Interviewer: Which surface does this minibinder cover on its target, a PF14367 domain protein from Shuttleworthia?

Target: MDKQEIFLIDSNALITPFRFYYAFDLVPPYWKELKKHLDSGEVVILDAVKDEIEKGQDDLSKWLSSVSHLAIVPKITEQTVKEYQNVMQFVASSGYYTERALTTWAPENIADPWLIASAKANGYTLVTQEVRSRGLSKKTPNRSAKIPDVAEYLGVKAIDIFEMMRRLGIIIR

Starting binder: SVEEFKKKLEEFKNRIDSGDVDEDIIEVIELLPQFIIANPKGSEESDKLFEQFIALIEDLIRRR

Structure prediction before any mutation:
């Protein structure tokens, strides 16, 4: 029996199509379709990502204000905080990362570790345009943690917006 | 550090009726990455303090 897949969207999975793929004046149907899935609960946005997008004060932030508040999910829940500790502990202790990677993710308002934690805690599929590292190595620890690499460690599925579109049946006509 | 995290948790417990639950949550949450940076491997003591932290967060979430 298939359970309904819910997609959690990273900031760059909103910003990149806004800037480079599906500008509002060129491809408005993309944003109409995405909003439909946000309003239905099939796609959700972390409150930290919403806060980040709102700082842009552009057409993307205006569009986001039109989305149902029910699509905005909180990062601060008991289960998400437990998974956030696991995310940060992996970056701190795995040997794959320098201290710089940890301190870059450490500010409370950095959404990246919270996105992975929320996806793990709630069973979401994470949607990001971030590209995984070539490979993790303890011989040459990475100075930056990337969402797809860390998500894989925690058993969180991470896909790009195009795979999300295929799974949701978003067809631009 | 473990001691700074413990001290802040006690200060937070003493302020539990402050009336600004959201600011209290944010203040305590900001300590967690600092605690992990100072204790990257963890310990039995730090695990116990984390459990107390989670219990307080759950209580604050219920009050919202």
């Amino acid at each position: 029996m298939d359970k309904q897949e819910i997609f959690l969207i990273d900031s760059n999975a909103l910003i990149t199509p806004f800037r480079f793929y599906y500008a509002f004046d060129l491809v408005p149907p993309y944003w109409k379709e995405l909003k439909k899935h946000l309003d239905s609960g099939e796609v959700v946005i972390l409150d930290a990502v919403k806060d980040e997008i709102e700082k842009g004060q552009d057409d993307l932030s205006k569009w986001l204000s039109s989305v149902s508040h029910l699509a905005i999910v909180p990062k601060i829940t008991e289960q998400t905080v437990k998974e956030y500790q696991n995310v940060m502990q992996f970056v701190a202790s795995s040997g794959y990362y320098t201290e710089r990677a940890l301190t870059t993710w450490a500010p409370e308002n950095i959404a990246d570790p919270w996105l992975i934690a929320s996806a793990k805690a709630n069973g979401y599929t994470l949607v990001t345009q971030e590209v995984r590292s070539r490979g993790l190595s303890k011989k040459t620890p990475n100075r930056s943690a990337k969402i797809p690499d860390v998500a894989e460690y925690l058993g969180v599925k991470a896909i790009d917006i195009f795979e999300m579109m295929r799974r949701l049946g978003i067809i631009i006509r | 550090s473990v001691e700074e995290f413990k001290k802040k948790l006690e200060e937070f417990k003493n302020r539990i009726d402050s009336g600004d639950v959201d600011e209290d949550i944010i203040e305590v949450i900001e300590l967690l990455p600092q605690f992990i940076i100072a204790n990257p491997k963890g310990s039995e003591e730090s695990d116990k303090l984390f459990e107390q932290f989670i219990a307080l967060i759950e209580d604050l979430i219920r009050r919202r």

Designer: A mostly helical face with adjoining loops. The binder's second helix lies against the target's I76, Y84, M88, L102, E108 and W114, and its third against E78, V81, K82 and Q85. All structures here are computed, as is every verdict on whether a mutation helps, hurts or preserves binding; nothing is measured.

Interviewer: Each variant builds on the best so far, the working design. What do the binder mutations E30H and K41Q do?

Designer: Predicted affinity falls sharply. The binder's E30, in helix 2, lies against the target's E108 despite their shared charge, while loop residue K41 grazes the target's Q89. The variant has no reliable placement, so contacts cannot explain the loss.

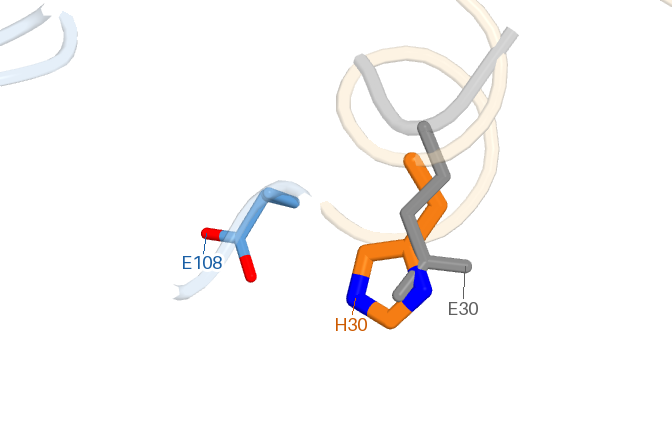
E30H near the target's E108, with the old side chain gray, the new one orange and target residues blue. These views use one predicted model apiece and draw its polar contacts as dashes; a bond that most other predictions lack is treated as absent in the text.

Interviewer: And I29A with L32F, in helix 2?

Designer: A large predicted loss, with the binding position uncertain. The binder's I29 nestles among the target's I76, E108 and W114, and L32 meets Y84. Alanine may leave a cavity, or phenylalanine may crowd its neighbors. The starting binder remains the working design.

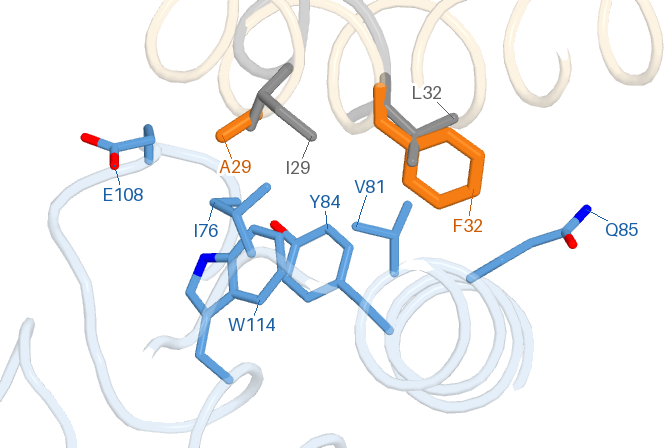
I29A and L32F with the target's I76, V81, Y84, Q85, E108 and W114.

Interviewer: What about F50T and E58Q, in helix 3?

Designer: Predicted affinity is much higher, and this becomes the working design. The binder's E58 sat near the target's E78, where like charges repel; neutral Q58 rests against E78 and hydrogen-bonds to its backbone. F50 touched the target's V81, K82 and Q85, while the smaller threonine keeps only Q85. Charge relief is a plausible cause, but contacts also shift elsewhere, and neither mutation is isolated.

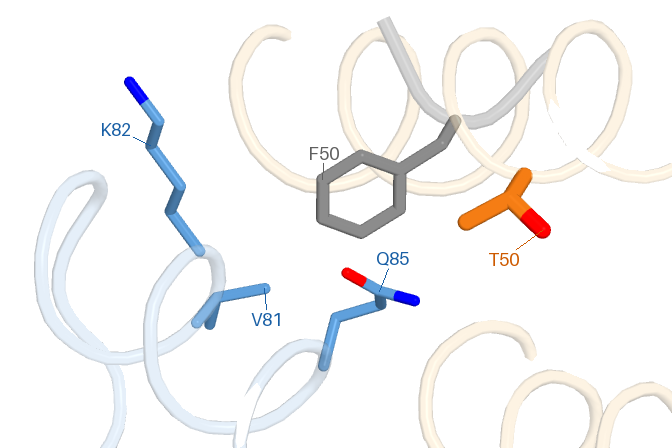
F50T beside the target's V81, K82 and Q85.

Interviewer: Staying in that helix, I54Q and R62S?

Designer: The variant scores below the working design. I54 leans on the target's Q85, and glutamine adds hydrogen bonds to that residue and the V81 backbone. However, serine gives up R62's salt bridge with the target's E78, which may outweigh them.

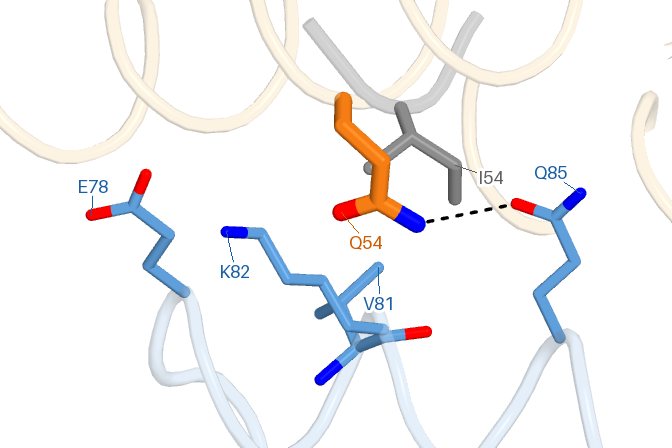
I54Q with the target's E78, V81, K82 and Q85.

Interviewer: How do E30L and I37E fare?

Designer: They are strongly disfavored by the calculation, and no dependable complex emerges. In helix 2, I37 covers the target's L102 and T103, so glutamate would bring charge onto a partly greasy patch. Leucine at 30 would also put a nonpolar group beside the target's E108. Either could be responsible.

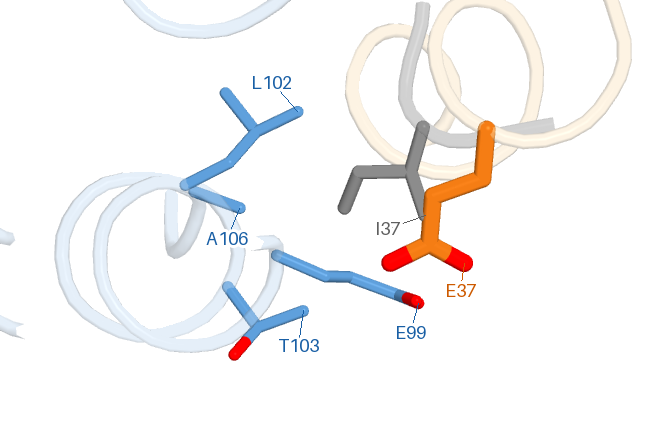
I37E, laid onto the earlier design's pose, with the target's E99, L102, T103 and A106.

Interviewer: What happens with Q58Y and R64L?

Designer: Predicted affinity falls steeply. Tyrosine still touches the target's E78 but lacks Q58's hydrogen bond to its backbone. At the binder's tail, leucine loses R64's bond to the target's I76 backbone. These polar links may be what secures this end of the interface.

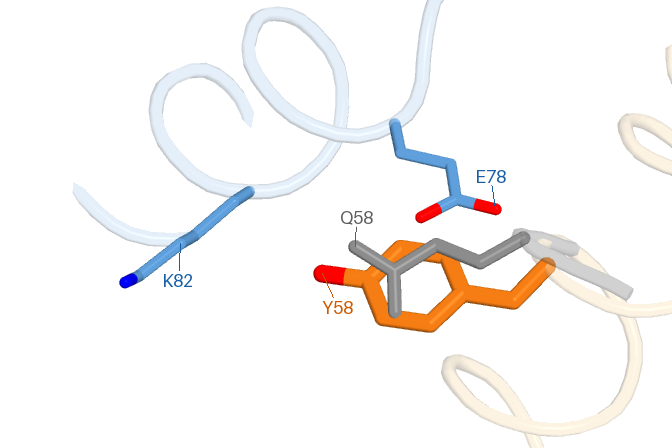
Q58Y near the target's E78 and K82.

Interviewer: And K41Q with G42P, in the loop between helices 2 and 3?

Designer: A predicted gain, and both are carried forward. Neither position had a lasting target contact in the working design. Now Q41 brushes the target's S93 and P42 sits against it; proline may also stiffen the loop. Since K41Q is tolerated here, E30H looks the likelier cause of the earlier loss, though the background differs.

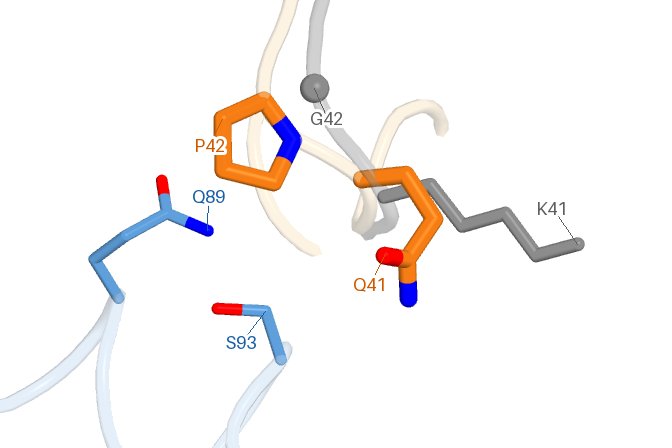
G42P and K41Q with the target's Q89 and S93.

Interviewer: What do P42G and I57V give?

Designer: Predicted affinity is lower. Returning to glycine removes the contact with the target's S93, while valine in helix 3 still reaches the target's V81, as isoleucine did. That fits a useful role for proline, although the shorter valine could contribute to the loss.

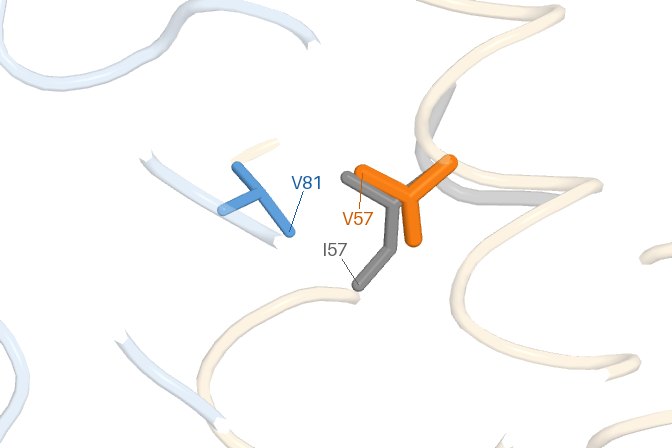
I57V beside the target's V81.

Interviewer: How about N14D and E30Q?

Designer: Predicted affinity is essentially unchanged, so neither is kept. Position 14, in helix 1, stays off the target. Q30 removes the like-charge pairing with the target's E108, hydrogen-bonds to its backbone and touches P107. Relieving a repulsion evidently does not guarantee a gain.

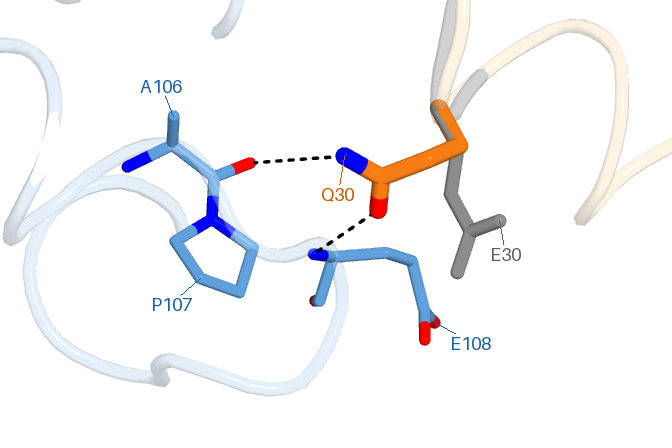
E30Q with the target's A106, P107 and E108.

Interviewer: What comes of I54V and R62Y?

Designer: This scores far below the working design. Valine keeps isoleucine's contact with the target's Q85 and adds K82, but tyrosine only skims E78, where arginine formed a salt bridge. I infer that the missing charge matters, without excluding an effect at 54.

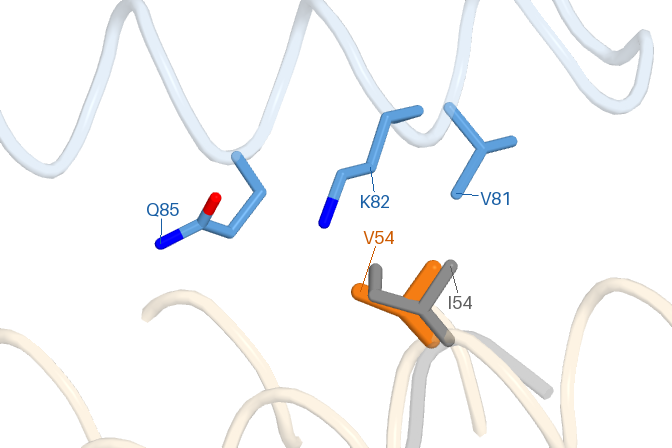
I54V with the target's V81, K82 and Q85.

Interviewer: In helix 2, L32Q and P33N?

Designer: Predicted affinity rises, making this the working design. P33 simply rested on the target's A106; asparagine hydrogen-bonds to that residue's backbone and to Y84, and lies against the tyrosine. Removing proline may also ease strain in the helix. Q32 has less contact with the target's Q85 than leucine had, so N33 seems the likelier contributor, though the pair is not separated.

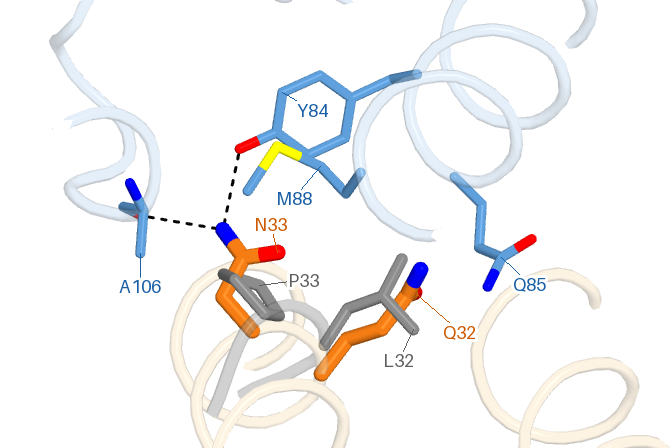
P33N and L32Q with the target's Y84, Q85, M88 and A106.

Interviewer: And Q32S with P40I?

Designer: The calculation disfavors them. Serine turns a glancing contact with the target's Q85 into a hydrogen bond. But the binder's P40 sits on the target's A92, its backbone hydrogen-bonded to Q89, and isoleucine retains neither interaction. Losing that loop attachment may cost more than serine supplies.

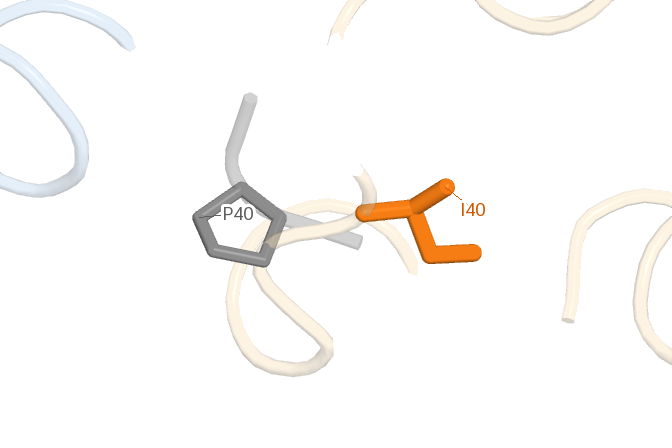
P40I, with the old binder laid onto the new pose and no target residue close enough to draw.

Interviewer: What is the effect of I26V and D47Q?

Designer: The variant scores level with the working design and is set aside. Valine in helix 2 touches the target's E108 just as isoleucine does, and position 47, in helix 3, makes no persistent contact either way.

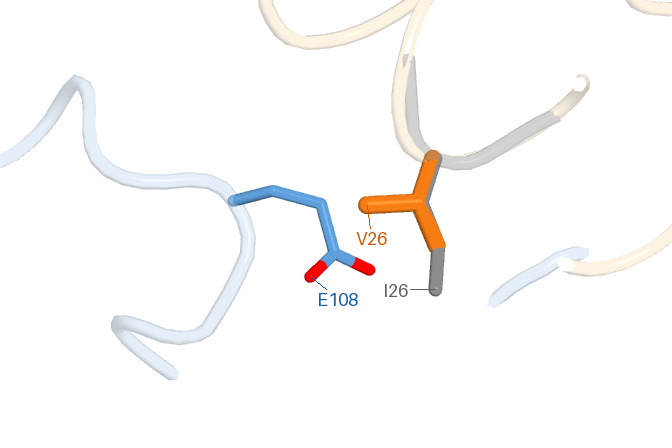
I26V beside the target's E108.

Interviewer: And D47Q paired with T50L?

Designer: Predicted affinity holds steady, and the working design stands. Threonine touches the target's Q85; leucine also reaches Q89 and makes a backbone hydrogen bond to Q85. Q47 grazes Q89, while the binder's P40 loses its bond there. These changes may offset one another.

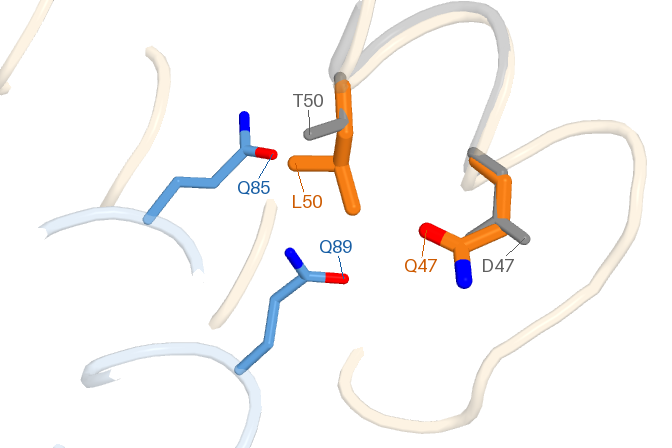
T50L and D47Q with the target's Q85 and Q89.

Interviewer: What about I54T and R62M?

Designer: A predicted loss. Threonine trades isoleucine's packing on the target's Q85 for a hydrogen bond, and methionine, long but uncharged, hardly meets E78. The binder's I29 also loses contact with I76 and E108. Each replacement of R62 breaks the salt bridge and fares worse, but position 54 always changes alongside it.

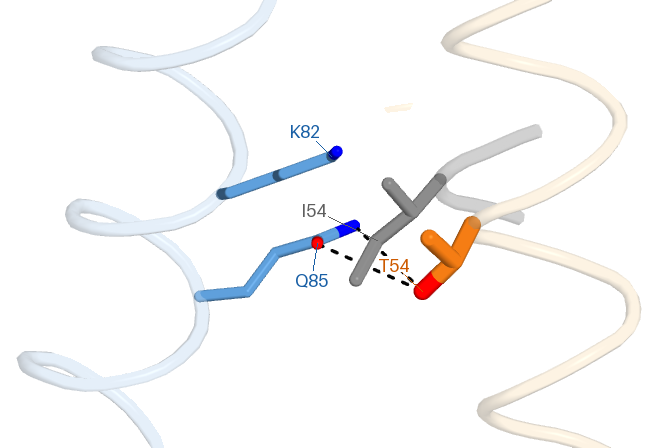
I54T near the target's K82 and Q85.

Interviewer: How does the binder take I25F and N33Y?

Designer: Predicted affinity is far lower, with no trustworthy docking position. In helix 2, I25 contacts the target's I76, and N33 bridges Y84 and A106. Aromatic rings may be too bulky at either site, but that is only an inference.

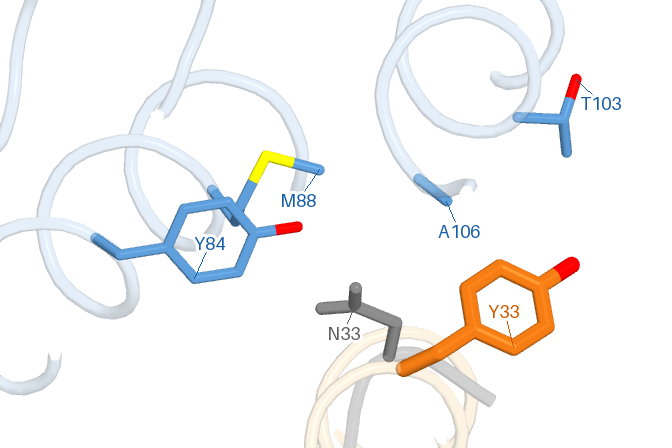
N33Y with the target's Y84, M88, T103 and A106.

Interviewer: And E30D with N33S?

Designer: There is no appreciable predicted change, so E30 and N33 stay. By now E30 hydrogen-bonds to the target's E108 backbone, and the shorter aspartate keeps that bond without the close like-charge approach. Serine preserves the bond to the target's A106 backbone but gives up Y84, suggesting that the Y84 bond is dispensable, or compensated here.

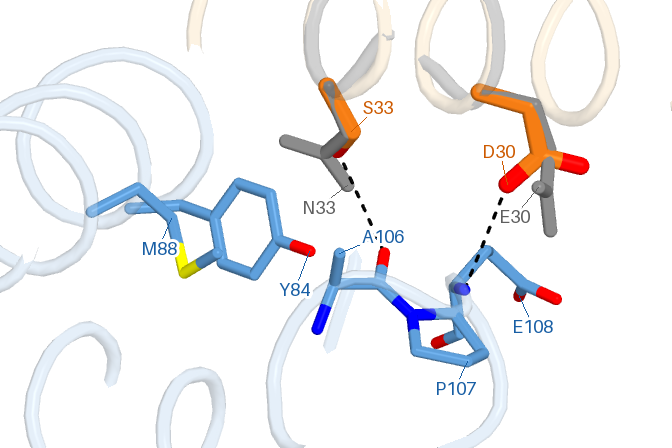
N33S and E30D with the target's Y84, M88, A106, P107 and E108.

Interviewer: What do I37M and P40R do?

Designer: The variant scores about the same and is not adopted. Methionine keeps the target's L102 covered, exchanging T103 for A106. Arginine loses proline's bond to Q89, but hydrogen-bonds to the target's A92 and Y97 backbones and touches A92 and L102. Unlike isoleucine at 40, it keeps the loop attached, which may explain the tolerance.

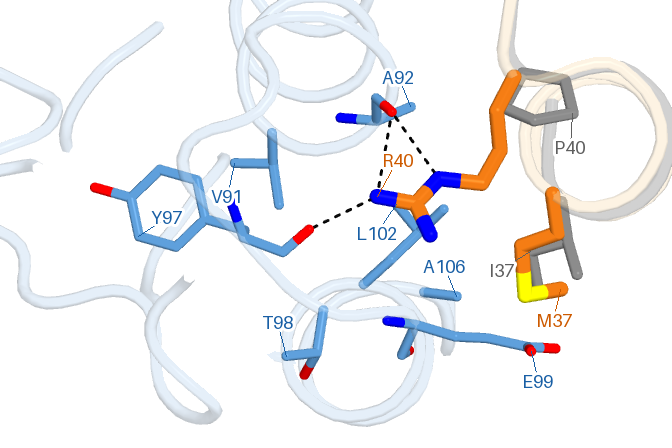
P40R and I37M with the target's V91, A92, Y97, T98, E99, L102 and A106.

Interviewer: Which design is best overall?

Designer: The one carrying L32Q, P33N, K41Q, G42P, F50T and E58Q. Its predicted affinity is far above the starting binder's, and its interface is modelled with confidence.

Final binder: SVEEFKKKLEEFKNRIDSGDVDEDIIEVIELQNQFIIANPQPSEESDKLTEQFIALIQDLIRRR

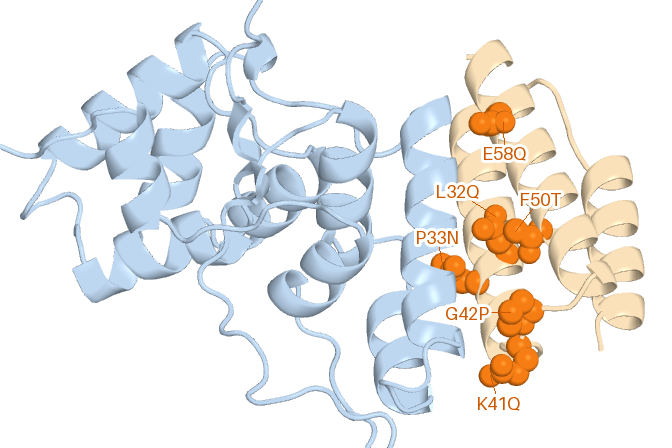
The whole final complex, with the target pale blue, the binder pale orange and side chains that differ from the start as orange spheres.

Interviewer: So what does this target want from a binder?

Designer: The predictions favor aliphatic packing framed by polar links, with the caution that mutations always come in pairs. The binder's I25 and I29 cover the target's I76, with I29 also reaching W114. I36 and I37 cover L102, and I57 and I61 meet V81. Methionine is tolerated at 37, threonine or leucine suits 50, and isoleucine remains the choice at 54.

Around the target's E78, they favor neutral, hydrogen-bonding Q58 and positively charged R62, with R64 bonding to the I76 backbone. Position 33 suits a small polar residue, asparagine or serine, that reaches the target's A106 backbone. Position 30 accepts glutamate, aspartate or glutamine beside E108. In the binder's loop, proline or arginine at 40 engages the target's A92, and Q41 with P42 is favored.

The changes to avoid, judging from the disfavored variants, are aromatic rings at 25, 32, 33 or 58, alanine at 29, histidine or leucine at 30, negative charge at 37 or 58, isoleucine at 40, and giving up the arginines at 62 and 64.